The target is an archaeal arsenate reductase (ArsC, possibly one domain of it), and the binder is a nanobody, each numbered straight through from its first residue rather than by an antibody scheme.

Target sequence: MKLYHNPRCSKSRQTLDLVNNESPEIVLYLKNPLSKQQIKDLITRLKDPISELIRWGDKEAPNKPEHIDSGVIIDILVENPKLMQRPILDNGKVAIICRPPEKSLDLF

Starting nanobody sequence: QVQLVESGGALVQPGGSLRLSCAASGFTVSSYVLRWYRQAPGKEREWVAGMLGNEDYASYEDSVKGRFTISRDDARNTVYLQMNSLKPEDTAVYYCNVINEGSYWGQGTQVTVSS

Predicted structure:
Amino acid sequence: MKLYHNPRCSKSRQTLDLVNNESPEIVLYLKNPLSKQQIKDLITRLKDPISELIRWGDKEAPNKPEHIDSGVIIDILVENPKLMQRPILDNGKVAIICRPPEKSLDLF
Amino acid sequence: QVQLVESGGALVQPGGSLRLSCAASGFTVSSYVLRWYRQAPGKEREWVAGMLGNEDYASYEDSVKGRFTISRDDARNTVYLQMNSLKPEDTAVYYCNVINEGSYWGQGTQVTVSS
């Protein structure tokens, strides 16, 4: 089980508190950015709409296209890992964006 | 409107093979993330395989690697799951799923592997 985590994000910290008894592998994706292959794998398991993987409200984000496919998501995240939505909990079968943090409980 | 219709589920003996089909309408399969899920009785629906629509990339749950293959036929706008070396634990309702801005599901097709 992996938690994609940003320690500076309150929702990411709240999610870590909810799931710490499961001893997830903490992925500090801003320090060790996901490879293109890791992004592709994440997209194949993501339960949420894939457009939600991008932090469109960030000032560095591009304008949100009308049609978003996996190629758009991959290109954005390879270029700027900061734009990845967090936290994400991934148990190897399903990945979910934990917003609100309580969504993490759906994976137990 | 988006519509997904699974077919090909059957009763098979252990070690047998099946090919599931998911016919899509209202969108082009090559533009979406394509997935198969399954749900055994009394269990949560679980991811089995995924394919990036316009990519030469597929990913599989560990227990089906080497046995199952996800594919697509763009001319027929159809997603497939080839299942080989079937085991009793593969018994489930299999669901096709596509996702982009929204998540769309078929009604499912029953696969039963008799012990």

The structures and binding effects described here all come from computation; none was measured in a laboratory.

Our first candidate carried the mutation S31T. Judged against the reference, which was still the starting design, S31T was predicted to confer no real change in binding to the target. S31 sits in the binder's first loop, CDR1, where it made only light contact with H67 and D69 of the target. The threonine was modelled touching I68 and D69 just as lightly. One small polar residue replaced another at the edge of the interface, so there was probably little to gain or lose. The reference stayed as it was.

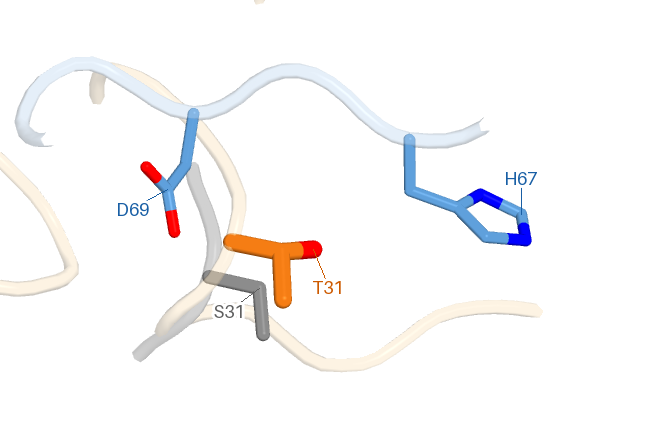
S31T in close-up, with the old binder side chain in gray, the new one in orange, and target residues H67 and D69 in blue. Each close-up shows one of several predicted models, with close polar atoms joined by dashes; the text follows the consensus of the predictions, so the two can differ.

Next came Y57D, in the second loop, CDR2. Here's what it was predicted to do to this binder: lower affinity by a large margin. In the reference, Y57 lay against Q37, K40 and D41 of the target and hydrogen-bonded to D41. For the aspartate, the model gave no placement we could trust, so its new contacts are unknown. My inference is that the binder missed the broad aromatic ring, which a small charged side chain can't replace. We kept the tyrosine.

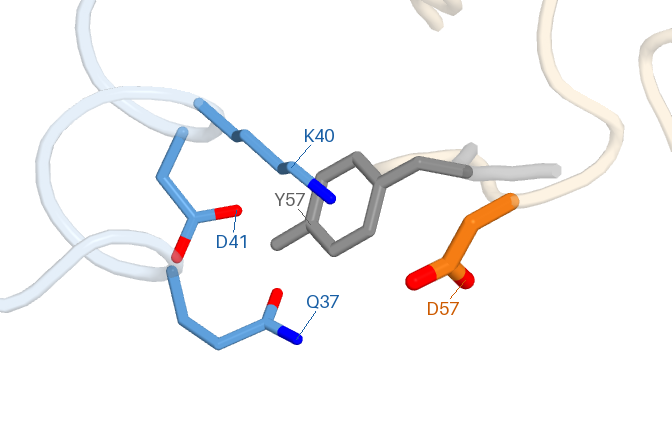
Y57D laid onto the reference's pose, with target residues Q37, K40 and D41.

Two positions back in CDR2, we tried E55K. With that mutation in, the binder was predicted to bind the target far less readily. E55 had formed a salt bridge with the target's K40. The lysine had no reliable modelled position, but the charge argument is simple: a positive side chain now faced a positive one, and the two probably repelled each other. The glutamate stayed in the reference.

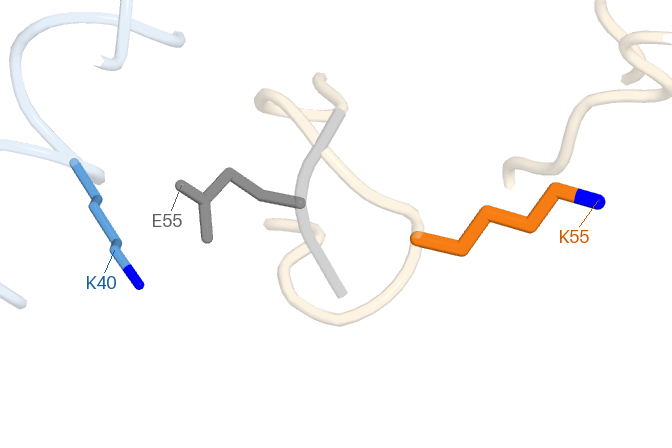
E55K laid onto the reference's pose, with target residue K40.

The following candidate was R35V, back in CDR1. This variant was predicted to bind the target less tightly than the reference, a plain loss rather than a drastic one. The side chain of R35 had hydrogen-bonded to the target's backbone at I43, T44 and L46. V35 was modelled making only slight contact with T44. Valine's side chain can't form hydrogen bonds, which likely accounts for the drop. The reference kept its arginine.

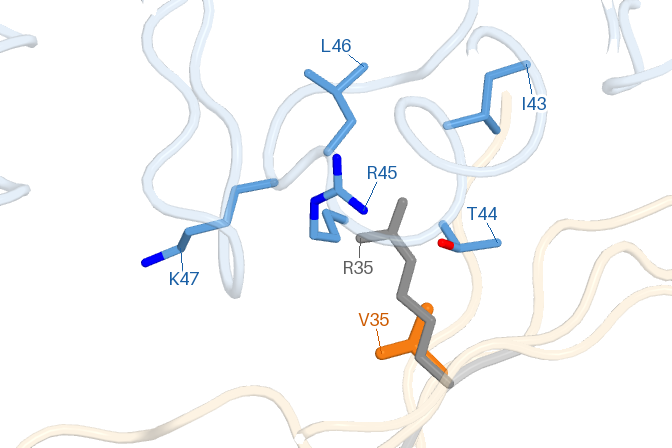
R35V in close-up, with target residues I43, T44, R45, L46 and K47.

Then L52G, in CDR2. Once this mutation was in the sequence, affinity was predicted to be far lower. L52 had nestled against K40, I43, T44 and S70 of the target, a patch that mixes greasy and polar surface. The glycine variant's pose was too uncertain to read contacts from. Still, glycine has no side chain to fill that space, and the lost packing is the likely cause. L52 remained.

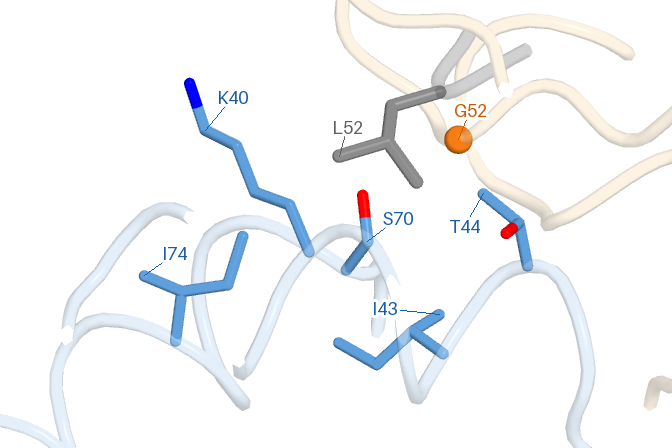
L52G in close-up, with target residues K40, I43, T44, S70 and I74.

S59K took us to the far end of CDR2. Judged against the reference, it was predicted to confer no real change in binding to the target. S59 had rested on T44 of the target; K59 was modelled reaching both T44 and D41. At the same time, the binder's L52 lost its packing on T44. Perhaps the new contact beside an acidic residue and the loss nearby cancelled out, though the contacts can't prove it. The mutation wasn't carried forward.

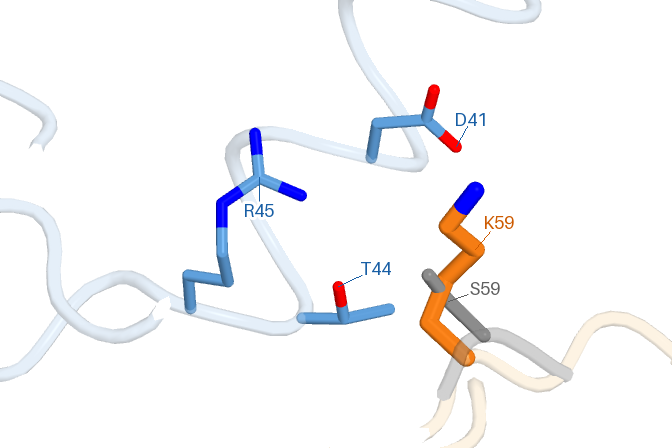
S59K in close-up, with target residues D41, T44 and R45.

Now to the third loop, CDR3, and N100D. What did it do to this binder? It was predicted to lower affinity, by a plain margin. N100 paired backbone to backbone with the target's I50, while its side chain hydrogen-bonded to the backbone of I68. The aspartate's pose wasn't dependable, so we can't say which of those bonds survived. Aspartate is nearly the same size as asparagine but negatively charged, so this spot probably favors the neutral amide. N100 stayed.

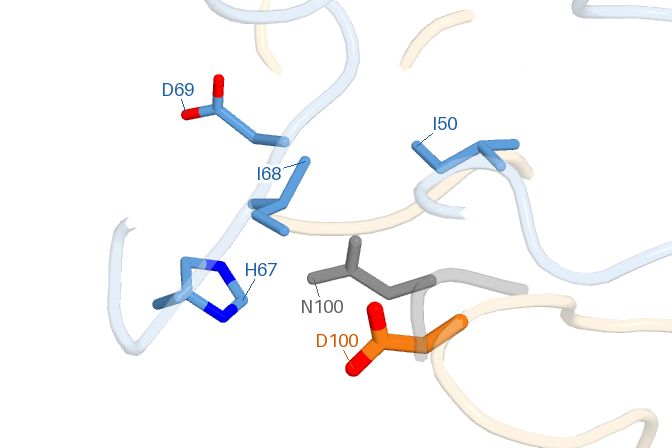
N100D in close-up, with target residues I50, H67, I68 and D69.

We returned to position 59 with S59E. Carrying this mutation, the binder was predicted to bind the target far less readily. The serine being replaced sat against T44 of the target, and the model couldn't settle on a believable arrangement for the glutamate. Remember that lysine was tolerated here. The contrast suggests that charge matters: the target's D41 is close by, and a second negative group would likely be repelled. The serine stayed in the reference.

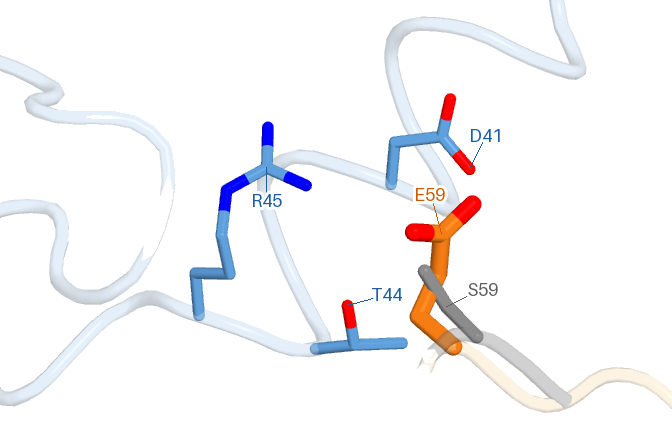
S59E in close-up, with target residues D41, T44 and R45.

Position 57 came up again, this time as Y57F. The variant was predicted to bind the target more tightly than the reference, a plain improvement. F57 gave up the tyrosine's hydrogen bond to D41 but kept its packing on the target's Q37, K40 and D41, and added T44. Elsewhere, the binder's S59 picked up a hydrogen bond to D41, and N100 now packed on I50. It seems the aromatic ring mattered more here than the hydroxyl. F57 was carried forward, and this variant became the new reference.

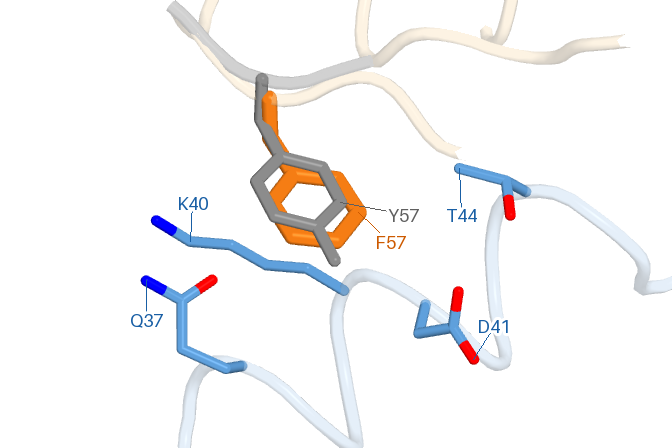
Y57F in close-up, with target residues Q37, K40, D41 and T44.

On that background we tested G50D, at the start of CDR2. Once it was in the sequence, affinity was predicted to be far lower. G50 had only brushed T44 of the target, so there was little contact to lose. The aspartate had no trustworthy pose. Any side chain is bulkier than glycine's lone hydrogen, and I'd guess there was no room for a larger, charged one. The glycine stayed.

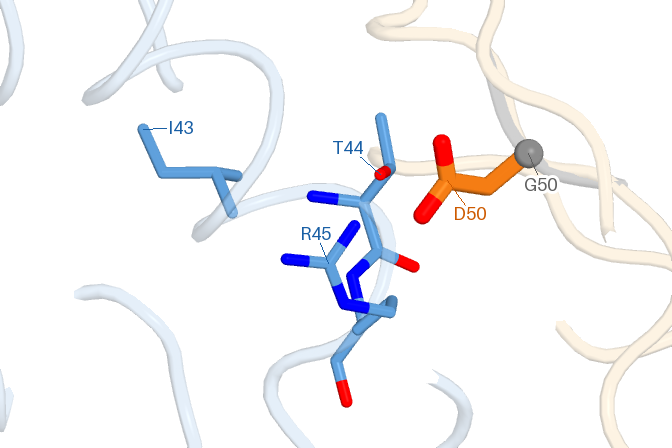
G50D laid onto the reference's pose, with target residues I43, T44 and R45.

F57I was the next candidate. Judged against the reference, it was predicted to confer much weaker binding to the target. F57 had been packing on Q37, K40, D41 and T44, and no confident placement emerged for the isoleucine. Isoleucine is greasy too, so hydrophobicity alone apparently didn't satisfy this spot. What it lacks is the flat aromatic ring, the same feature missing from the aspartate we tried earlier. F57 stayed in the reference.

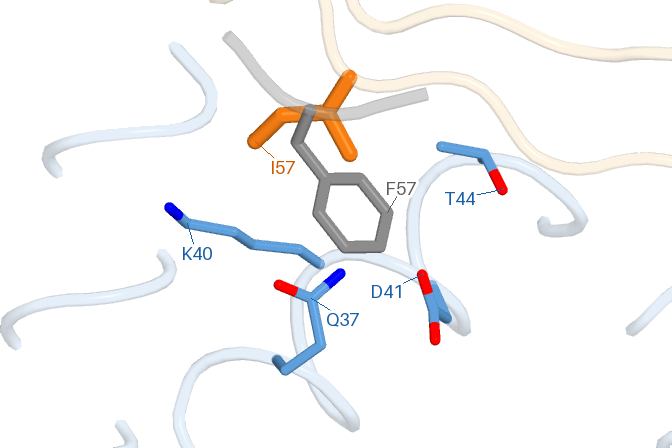
F57I in close-up, with target residues Q37, K40, D41 and T44.

In CDR1, we then made V33A. Its predicted effect on this binder was to lower affinity, and by a lot. V33 packed on the target's I43 and I50, two hydrophobic residues. Where the alanine variant would settle was unclear from the model. Alanine is still nonpolar but smaller, so the likely problem was a poorly filled contact against those isoleucines. The valine was retained.

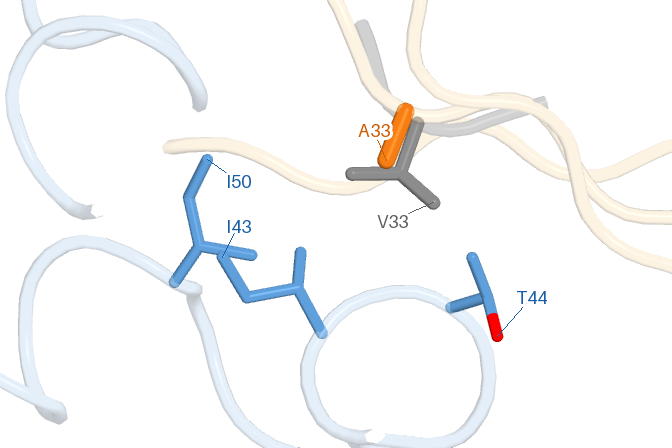
V33A in close-up, with target residues I43, T44 and I50.

Back at position 57, we cut the side chain down with F57A. The binder carrying it was predicted to bind the target far less readily. The phenylalanine's packing on Q37, K40, D41 and T44 was at stake, and the alanine variant again gave no pose worth interpreting. Alanine keeps almost none of the ring's surface, which fits the losses seen with aspartate and isoleucine. The reference was unchanged.

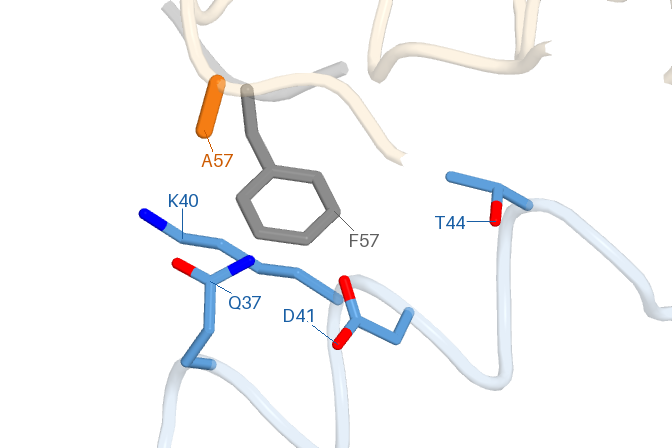
F57A in close-up, with target residues Q37, K40, D41 and T44.

E55D was a subtler change: the same negative charge on a side chain one carbon shorter. This variant was predicted to bind the target more tightly than the reference, again by a plain margin. D55 kept the salt bridge with the target's K40 and also packed against it. Elsewhere, the binder's S59 gained a hydrogen bond to T44, and E61 a salt bridge with K93. The shorter acid may simply have fitted better beside K40. D55 joined F57 in the new reference.

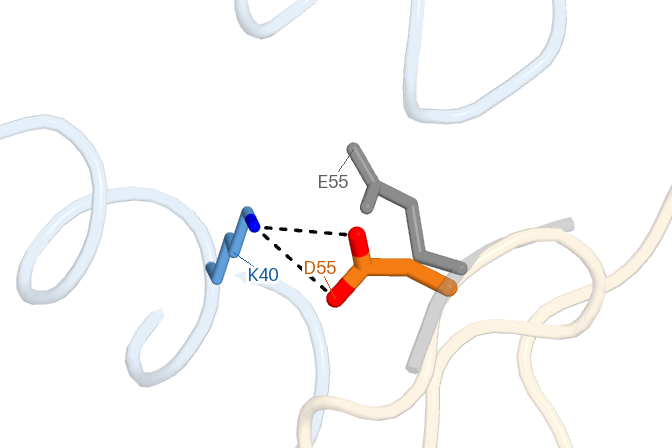
E55D in close-up, with target residue K40.

In CDR3, we tried I99L. Once this mutation was in the sequence, affinity was predicted to be higher, by a plain margin. I99 had made only glancing contact with L46, K47, D48 and P49 of the target. L99 was modelled packing properly on L46 and I50. There was a cost, since the binder's R35 lost its hydrogen bond to the backbone of I43. On balance, firmer contact between greasy side chains probably outweighed it. L99 was carried forward, alongside F57 and D55.

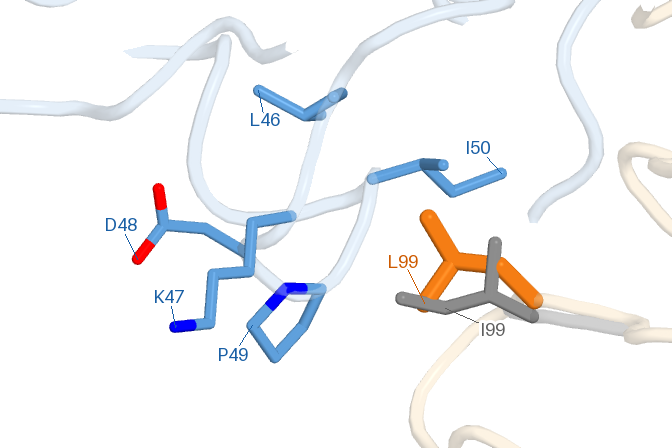
I99L in close-up, with target residues L46, K47, D48, P49 and I50.

With that reference we revisited position 52, as L52K. Judged against the reference, it was predicted to confer far weaker binding to the target. L52 was packing on K40, I43 and S70, and the lysine's pose couldn't be relied on. Lysine is long enough to fill space, but it brings a positive charge close to the target's K40, a likely source of repulsion. The leucine stayed.

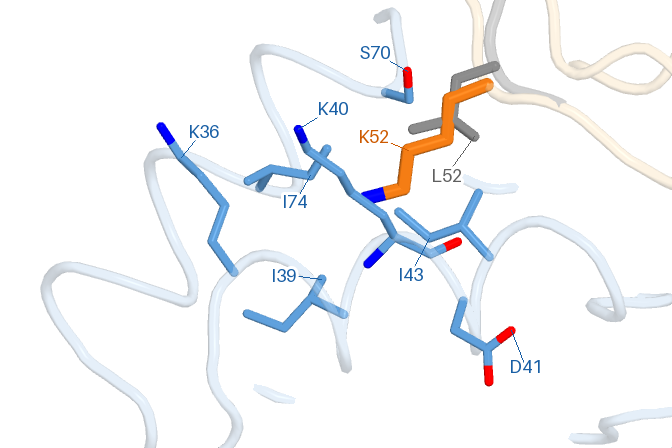
L52K laid onto the reference's pose, with target residues K36, I39, K40, D41, I43, S70 and I74.

Then F57Y, which put the original tyrosine back in the newer background. Here's what it was predicted to do to this binder: leave affinity about where it was. Y57 kept the packing on Q37, K40, D41 and T44, and regained its hydrogen bond to the target's D41. That extra bond brought no predicted gain, perhaps because the ring does most of the work. The reference kept F57.

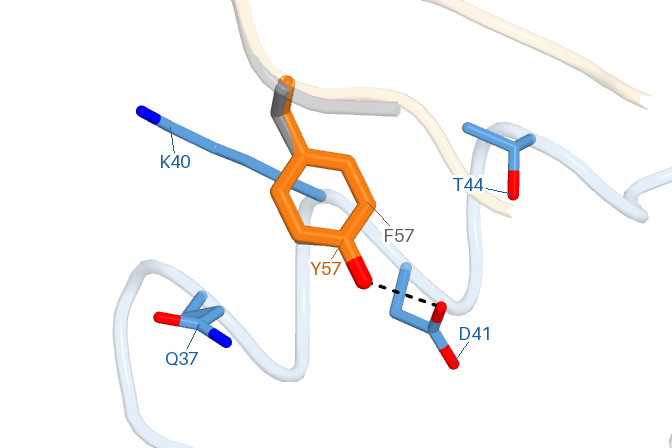
F57Y in close-up, with target residues Q37, K40, D41 and T44.

V33L, in CDR1, followed. With it in place, the binder was predicted to bind the target far less readily. V33 had packed on I43 and T44; L33 was modelled on I43 and I50. Around it, the binder's L99 gained packing on K47 but lost it on L46, and L52 lost its packing on S70. Those shifts don't clearly explain so large a drop. Leucine's extra bulk may have disturbed its neighbors, but that's a guess. The valine stayed.

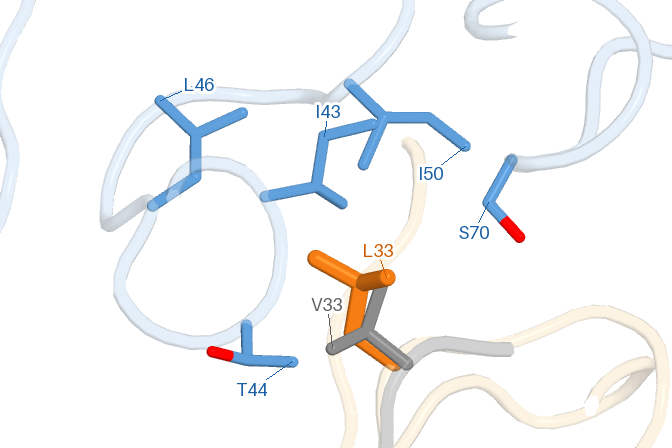
V33L in close-up, with target residues I43, T44, L46, I50 and S70.

That was the last candidate. The overall best was therefore the reference carrying Y57F, E55D and I99L, predicted to bind far better than the starting design.

Final nanobody sequence: QVQLVESGGALVQPGGSLRLSCAASGFTVSSYVLRWYRQAPGKEREWVAGMLGNDDFASYEDSVKGRFTISRDDARNTVYLQMNSLKPEDTAVYYCNVLNEGSYWGQGTQVTVSS

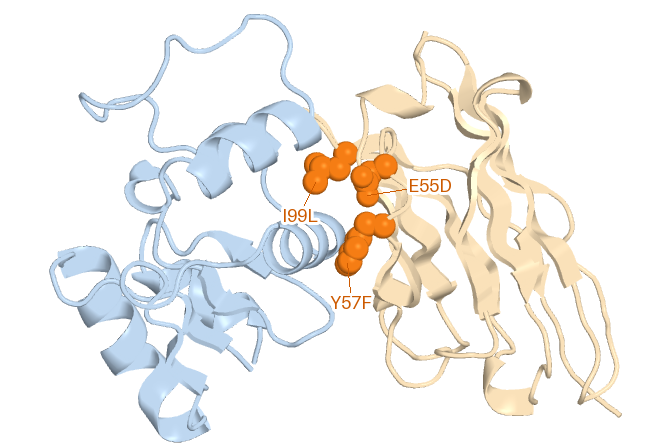
The whole final complex, with the target in pale blue, the binder in pale orange, and the side chains that differ from the start as orange spheres.

So what does this target seem to want from a binder? The predictions favor an aromatic residue at position 57, against Q37, K40, D41 and T44. Phenylalanine beat tyrosine in the starting background, but the two came out level later, so that preference is soft. At 55 they favor an acid facing K40, the shorter one if possible, and never a lysine. Position 52 calls for leucine, rather than a glycine or a positive charge.

On the hydrophobic side, valine was the best of the three residues tried at 33, and leucine was better than isoleucine at 99. Arginine at 35 and asparagine at 100 both earned their places through hydrogen bonds to the target's backbone. Position 59 accepted serine or lysine but not glutamate near D41, and glycine at 50 should be left alone, at least as far as aspartate is concerned.

The binder's E46, W47, N54, E61 and E101 also make contacts in the final model, but we never mutated them, so their importance is untested even by prediction. In short, the predictions favor keeping the ring, the acid beside K40 and the snug greasy contacts, while avoiding added positive charge near K40 and added negative charge near D41.